# Tuning a nanobody against PulF

The target is component PulF of the type II secretory pathway, possibly a single domain of it: MTDDHHPDDDAPAKPEKAKRPQQVYTLVIEVGRKAGDGLPDKATGAALMCYASGVDEAEAVRETVALLKAADLAPLDVSGYGTLEERLAEGDEIDADERALMDRALAENSVVVAQMTPFYD

The starting nanobody, numbered sequentially rather than by an antibody scheme, is: QVQLVESGGGLVQPGGSLRLSCAASGRFFPFRFFGRLAWFRQAPGQGLEAVATISRRGGSTYYADSVKGRFTISRDNSKNTLYLQMNSLRAEDTAVYYCAAGLSPRTNRYYWGQGTLVTVSS

Predicted complex (target, then binder):
């Protein structure tokens, strides 16, 4: 009786599905302006390059959006560019520094914001 | 930072041709991550006009009616370069031409270049 034992946990188990491995997803998120967002004074918003761990892109997107909202940013749009393998298959060149950030996101099961680039329009 | 730099502008006679280039640098924001690239222009004393747009993979293009059949937009994502081939140039094509990079086709927000001047004159 040391862990999350709960009387309801003794119900008949649903069939287990094989867990899908985590993969690292490349995402570009547009954020707008919001009080307290920490963006530069004259910026109208920003683009964020993110690497996010997930079992699929939908999970990676949800985790990234949640993290950005918790940081007082205002996500407006998300563009997905797939996994490392999918990007390589499309001919993307991924240098050692970018790869290290992707590897870190995967290893920590986390979201890495690689760059924030403000808009001044 | 994303930086866009136009080149290829200059003085050309009516009926002539120019090819504009726009190079981008951005360690984590190469052109392949921009769902829309575009050329805009601004003639002296006029507003900004969208000249041409191109989708991420080049399969969908738009041209202003004033340039259809004369101008061709193209992109080379591996070289982080956007092009505008301008043929059969006319005096009304005289303008500063701006490269623009948008994150998606759903927004009109762009990163802008500094512009390159095209003058079409005898």
């Amino acid at each position: 009786m040391t862990d999350d034992h709960h009387p309801d946990d003794d119900a008949p188990a649903k069939p287990e599905k094989a867990k899908r491995p985590q993969q690292v997803y490349t995402l570009v998120i547009e954020v707008g302006r919001k009080a307290g967002d920490g963006l530069p004074d004259k910026a109208t918003g920003a683009a964020l390059m993110c690497y996010a761990s997930g079992v699929d892109e939908a999970e990676a997107v949800r985790e990234t959006v949640a993290l950005l909202k918790a940081a007082d940013l205002a996500p407006l749009d998300v563009s997905g560019y797939g996994t490392l393998e999918e990007r390589l298959a499309e001919g993307d060149e991924i240098d050692a520094d970018e790869r290290a950030l992707m590897d870190r996101a995967l290893a920590e099961n986390s979201v890495v914001v690689a760059q924030m680039t403000p808009f001044y329009d | 930072q994303v930086q866009l730099v136009e080149s290829g502008g200059g003085l050309v006679q009516p009926g002539g041709s120019l090819r504009l280039s726009c190079a981008a640098s951005g360690r984590f924001f190469p052109f392949r991550f921009f769902g829309r690239l575009a050329w805009f222009r601004q003639a002296p004393g006029q507003g900004l006009e969208a000249v041409a747009t191109i989708s991420r993979r080049g399969g969908s293009t738009y041209y202003a009616d004033s340039v259809k059949g004369r101008f061709t937009i193209s992109r080379d994502n591996s070289k982080n370069t956007l092009y505008l081939q301008m043929n059969s140039l006319r005096a009304e094509d005289t303008a500063v031409y701006y490269c623009a990079a948008g994150l998606s086709p759903r927004t009109n927000r762009y990163y802008w270049g500094q512009g390159t001047l095209v003058t079409v004159s005898s």

All structures and binding effects here are computed predictions, not laboratory measurements.

## The arginine contacts and Phe33

The binder's Arg27 forms a salt bridge with target Asp97. Its Arg109 pairs with target Glu30 and Asp121, hydrogen-bonds to the backbone of Val31 and Thr44, and rests against Phe119. Does Arg27Gln with Arg109Ile give the target a stronger partner than the starting design?

Result: No, a far weaker one is predicted. The variant has no reliable placement on the target. Losing positive charge opposite acidic residues is a likely cause, though the two mutations cannot be separated here. The starting design remains the parent, the design on which the next variant is built.

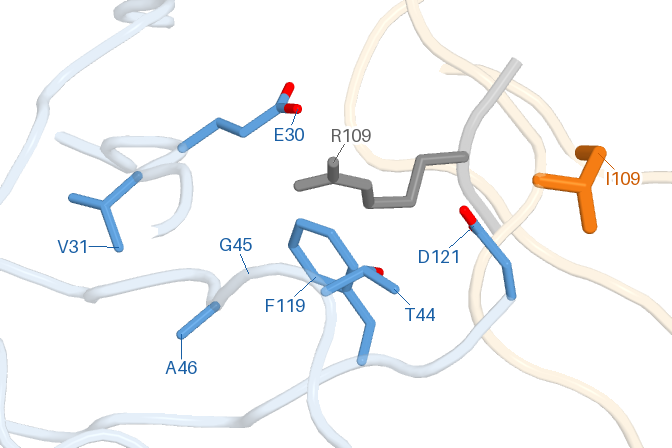
Arg109Ile is shown with the old side chain in gray, the new one in orange, and target residues, including Glu30, Phe119 and Asp121, in blue. Dashes in these pictures mark polar contacts in a single prediction; only those that persist from model to model count as bonds in the text.

The binder's Phe33 lies against target Thr26, Val28, Met49, Tyr81 and Arg87, while its Arg106 pairs with target Asp77. What is the expected effect of Phe33Tyr with Arg106Lys on binding?

Result: They are expected to diminish binding greatly, and neither is kept. No dependable complex emerges. Both mutations look conservative, but a hydroxyl may fit poorly in a largely nonpolar site, and lysine may not reproduce arginine's pairing geometry.

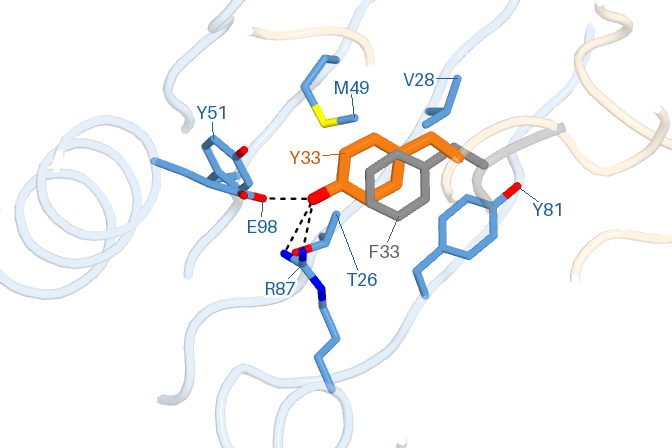
Phe33Tyr is shown among target residues including Thr26, Val28, Met49 and Tyr81.

In CDR2, the binder's Arg57 forms a salt bridge with target Glu90, while its Arg109 in CDR3 holds target Glu30 and Asp121. Does Arg57Thr with Arg109Thr make a better or a worse binder?

Result: A much worse binder is predicted, so the parent stays. The variant's position on the target is uncertain. Threonine is short and uncharged, and probably cannot replace a long side chain that reaches a carboxylate.

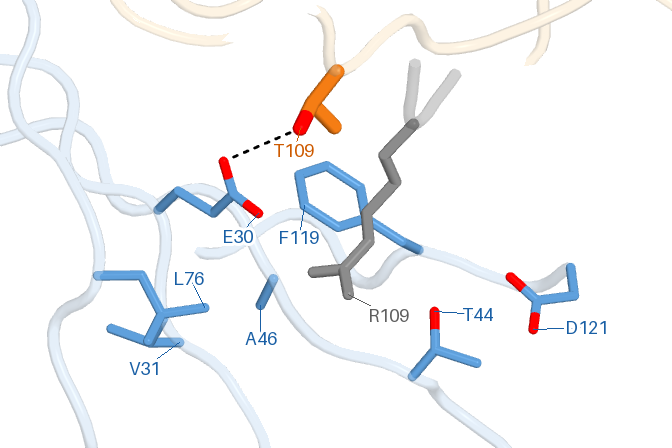
Arg109Thr is shown near target Glu30, Thr44, Phe119 and Asp121.

Arg109Ile alone replaces the binder side chain that links target Glu30, Asp121 and the nearby backbone. Is its effect on affinity enhancing, neutral or detrimental?

Result: Strongly detrimental, by prediction, and it is dropped. This single mutation is enough to leave no convincing bound arrangement, so it could also explain the earlier loss alongside Arg27Gln. Isoleucine and threonine both lack arginine's charge and reach, which this acidic site appears to need.

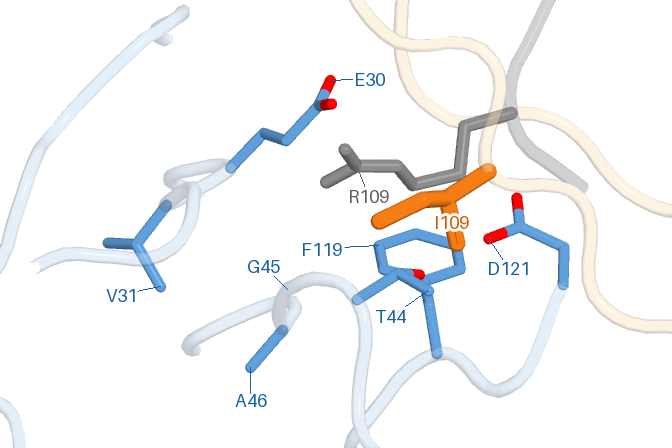
Arg109Ile is laid onto the parent's pose, near target Glu30, Thr44, Phe119 and Asp121.

## CDR3 and the target's strands

The binder's Ala101, in CDR3, makes no steady contact with the target. If the Ala101Leu variant were made, would it lose grip?

Result: No, its modelled grip tightens, and it becomes the parent. Leucine makes no steady contact either. Elsewhere, binder Phe29 gains target Thr117 and loses Leu48, binder Phe28 leaves target Gln115, and binder Phe33 leaves target Arg87. These shifts do not clearly explain the gain; the larger side chain may support the binder's own loops.

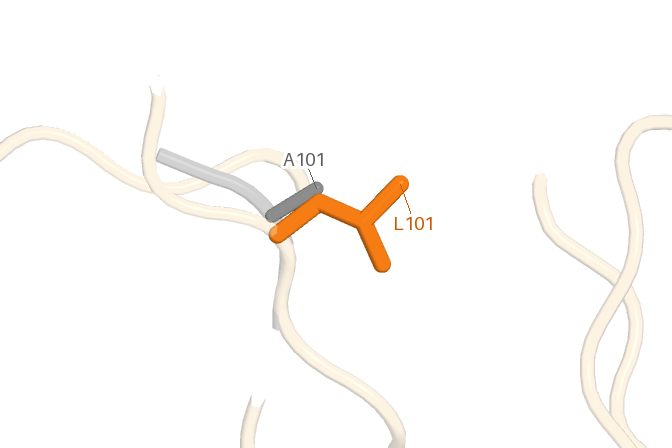
Ala101Leu is shown with no target residue close enough to draw.

In this parent, binder Thr107 touches and hydrogen-bonds to target Glu30, and binder Phe33 covers target Thr26, Val28, Met49 and Tyr81. Does Phe33Tyr with Thr107Ile give the target a stronger partner?

Result: No, the computed partner is far weaker, and the parent is retained. Tyr33 gains a hydrogen bond to target Arg87 but loses Thr26, while Ile107 gives up target Glu30 and lies against Asp77. A nonpolar group beside a carboxylate may be costly. Phe33Tyr is also suspect, having now appeared in two weakened variants, though never alone.

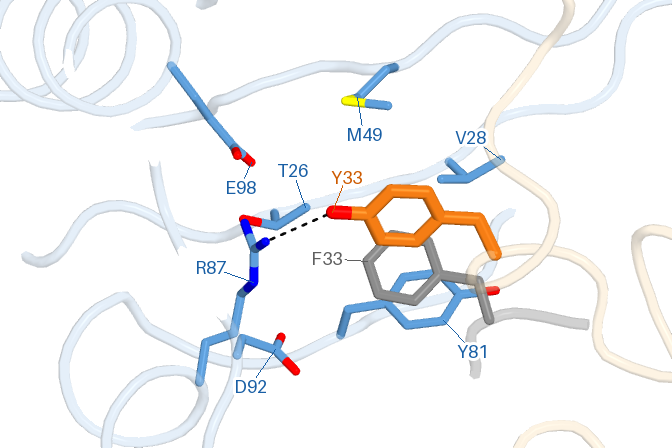
Phe33Tyr is shown with target Thr26, Val28, Met49, Tyr81 and Arg87.

The binder's Asn108 has no lasting target contact. Its Tyr111 lies on target Thr117 and Phe119 and hydrogen-bonds to the backbone of Ala47 and Thr117. What should Asn108Phe with Tyr111Thr do to binding?

Result: They are expected to enhance it, and both are carried forward. Thr111 still touches target Thr117 and Phe119, and hydrogen-bonds to Thr117 and the backbone of Pro118. Phe108 only grazes target Asp121. Binder Phe28 gains target Thr117 and binder Phe29 gains target Leu48 and Met116, although CDR3 loses hydrogen bonds to target Asp77, Glu30 and Thr44. The smaller threonine may let the binder settle against this strand, but either mutation could contribute.

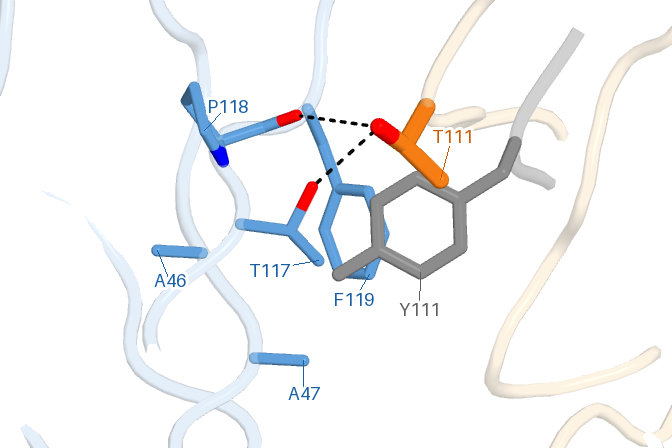
Tyr111Thr is shown beside target Ala47, Thr117, Pro118 and Phe119.

## The CDR1 and CDR2 side

The binder's Arg27 now pairs with target Asp95 and Asp97, and its Phe28 leans on target Thr117. Is the binder better or worse with Arg27Gln and Phe28Val?

Result: Much worse in the prediction, and both are discarded. The complex is too uncertain to read contacts from. Glutamine removes a charge facing the aspartates, and valine offers less packing surface; either could be responsible.

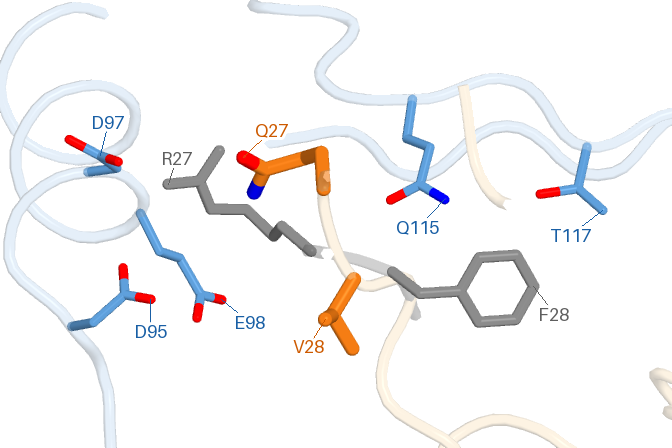
Arg27Gln and Phe28Val are shown near target Asp95, Asp97, Gln115 and Thr117.

The binder's Arg56, in CDR2, hydrogen-bonds to target Tyr81. How should Arg56Val be classified for affinity: enhancing, neutral or detrimental?

Result: Detrimental, by a large computed margin, so Arg56 stays. Valine makes no steady target contact. Binder Phe29 also loses target Met116, and binder Leu103 loses target Ala47. The long polar arginine may therefore help position the binder beyond its own site.

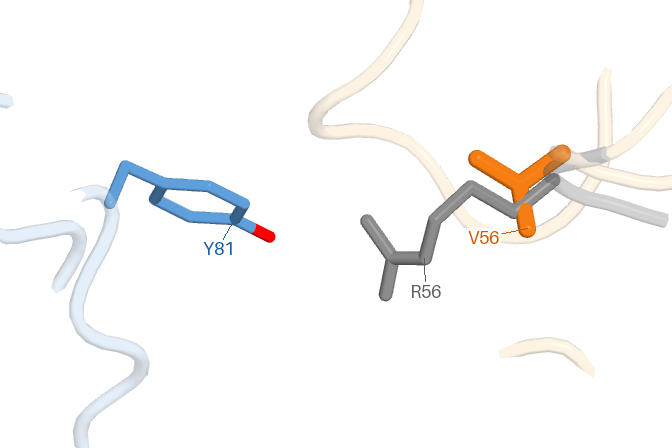
Arg56Val is shown with target Tyr81.

The binder's Arg32 forms a salt bridge with target Asp92 and touches Glu90, though it sits near the like charge of target Arg87. Binder Tyr110 shares a backbone hydrogen bond with target Tyr120. Would a variant with Arg32Glu and Tyr110Phe lose grip?

Result: Yes, its predicted grip loosens sharply, and the parent stands. No trustworthy binding geometry is found. Glutamate might suit target Arg87, but it would also face Glu90 and Asp92. That repulsion seems the likelier cause, since phenylalanine can make the same backbone bond as tyrosine, but neither mutation is tested alone.

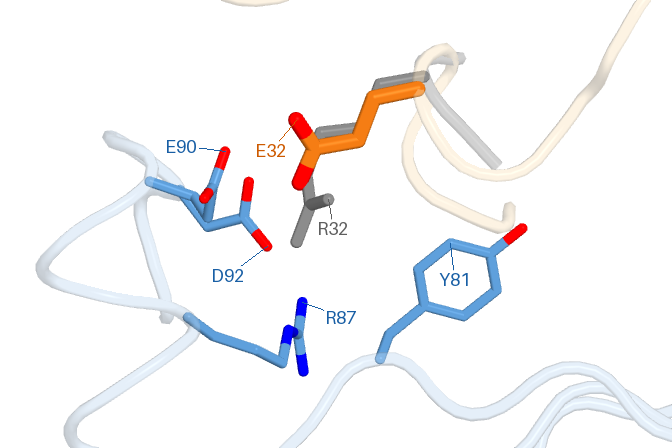
Arg32Glu is laid onto the parent's pose, with target Tyr81, Arg87, Glu90 and Asp92.

## Along CDR3 and CDR1

The binder's Thr107 now only brushes target Glu30, and its Phe108 scarcely reaches target Asp121. Does Thr107Ser with Phe108His give the target a stronger partner than the parent?

Result: Yes, a stronger partner is predicted, and it becomes the parent. Ser107 has no steady contact, and His108 just skims target Tyr120 and Asp121. The contacts do not account for the gain, though more polar side chains may suit the rim of the interface.

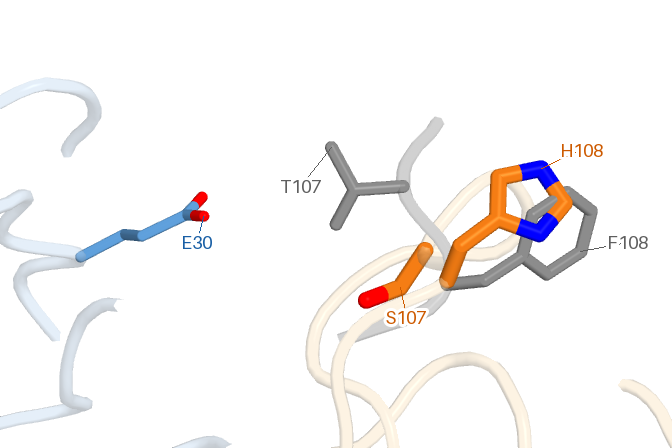
Thr107Ser and Phe108His are shown with target Glu30.

The binder's Phe28 rests on target Thr117, and its Phe33 on target Thr26, Val28, Met49 and Tyr81. What effect on binding is expected from Phe28Lys with Phe33Ile?

Result: Binding is expected to fall steeply, and neither is adopted. The variant cannot be placed with confidence. Lysine brings charge to a packing position, and isoleucine lacks a broad, flat face, so losing either ring could matter.

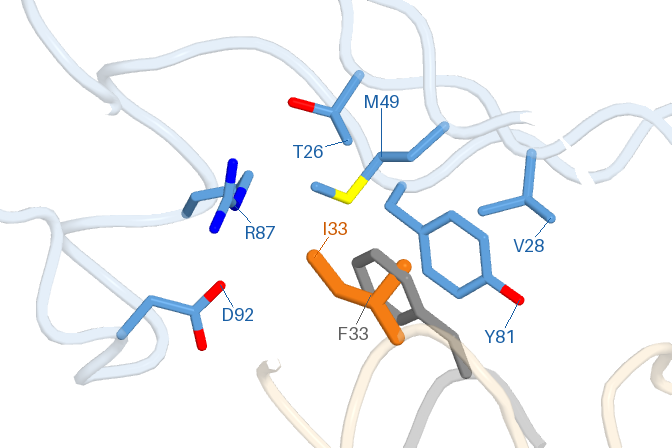
Phe33Ile is shown among target residues including Thr26, Val28, Met49 and Tyr81.

The binder's Leu101 lightly touches target Phe119, while its Leu103 nestles among target Val28, Glu30, Ala47 and Phe119. Does the reversion Leu101Ala with Leu103Phe make a better or a worse binder?

Result: A far worse binder, as modelled, so both leucines stay. Phe103 exchanges target Glu30 for Thr117. Binder Phe29 loses target Leu48 and Met116, binder Phe28 moves from target Thr117 to Glu98 and the target's own Leu101, and binder Phe33 regains target Arg87. The bulkier ring may displace CDR1, but the variant also undoes an earlier gain, so the cause is unresolved.

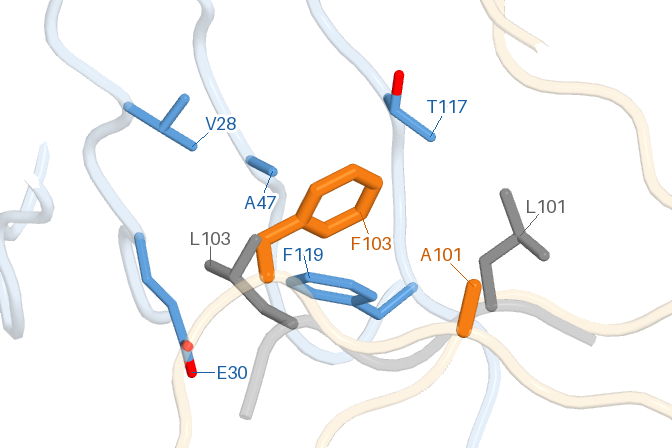
Leu101Ala and Leu103Phe are shown with target Val28, Glu30, Ala47, Thr117 and Phe119.

The binder's Thr111 sits against target Thr117 and Phe119, hydrogen-bonding to Thr117 and the backbone of Pro118. Is the reversion Thr111Tyr enhancing, neutral or detrimental to affinity?

Result: Strongly detrimental to predicted affinity, and threonine is kept. Tyrosine reaches target Ala47 and bonds to the backbone of Thr117, but loses the Pro118 bond. The backbone bond between binder Tyr110 and target Tyr120 also disappears, as does binder Phe29's contact with target Met116. This isolates the preference for threonine and suggests that the large ring hinders close pairing with the target strand.

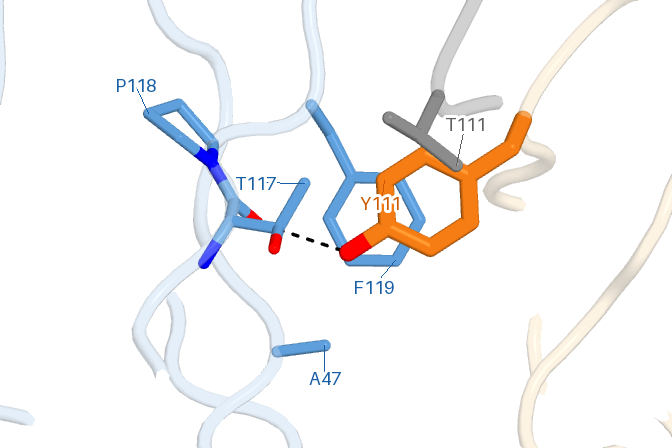
Thr111Tyr is shown beside target Ala47, Thr117, Pro118 and Phe119.

The binder's Arg27 forms salt bridges with target Asp95 and Asp97, and its Tyr110 pairs backbone to backbone with target Tyr120. Would Arg27Asn with Tyr110Gln cost the binder its grip?

Result: Yes, the computed grip loosens greatly, and the parent is unchanged. No well-defined complex is predicted. Asparagine, like glutamine before it, cannot form the salt bridges at position 27, although losing the ring at 110 may also contribute.

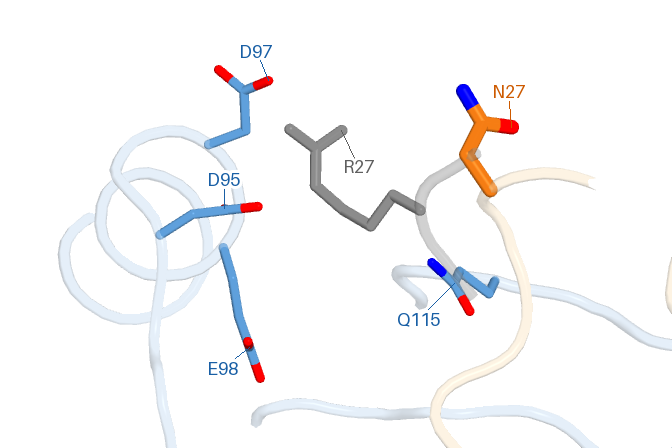
Arg27Asn is shown near target Asp95, Asp97, Glu98 and Gln115.

## The whole interface

The best design overall carries Ala101Leu, Thr107Ser, Asn108His and Tyr111Thr, all in CDR3, and is predicted to bind far better than the starting nanobody.

Its sequence is: QVQLVESGGGLVQPGGSLRLSCAASGRFFPFRFFGRLAWFRQAPGQGLEAVATISRRGGSTYYADSVKGRFTISRDNSKNTLYLQMNSLRAEDTAVYYCALGLSPRSHRYTWGQGTLVTVSS

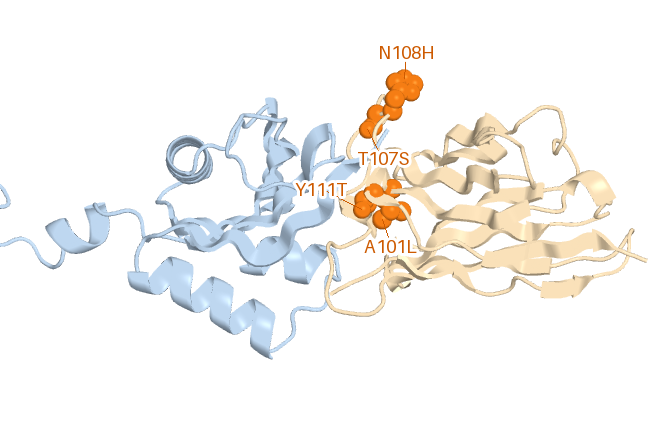
The final complex is shown with the target in pale blue, the binder in pale orange, and the side chains that differ from the start as orange spheres.

The predictions favor a binder that covers the target's strands with nonpolar side chains and meets the surrounding acidic residues with arginines. Binder Phe29, Phe33 and Leu103 cover the patch around target Val28, Ala47, Met49 and Phe119, with binder Phe28 alongside. Single mutations give the clearest support for Arg109 facing target Glu30, Arg56 reaching target Tyr81, leucine over alanine at binder position 101, and a small, hydrogen-bonding threonine at 111. Beside that threonine, binder Tyr110 and Trp112 hydrogen-bond to the backbone of target Tyr120.

On the less certain evidence of paired mutations, the predictions also favor Arg27 opposite target Asp95 and Asp97, Arg32 opposite target Asp92, and the polar pair Ser107 and His108 at the binder's rim. They argue against neutralizing or reversing the interface arginines, replacing Phe28 or Phe33, and putting an aromatic ring at binder position 111, or possibly at 103.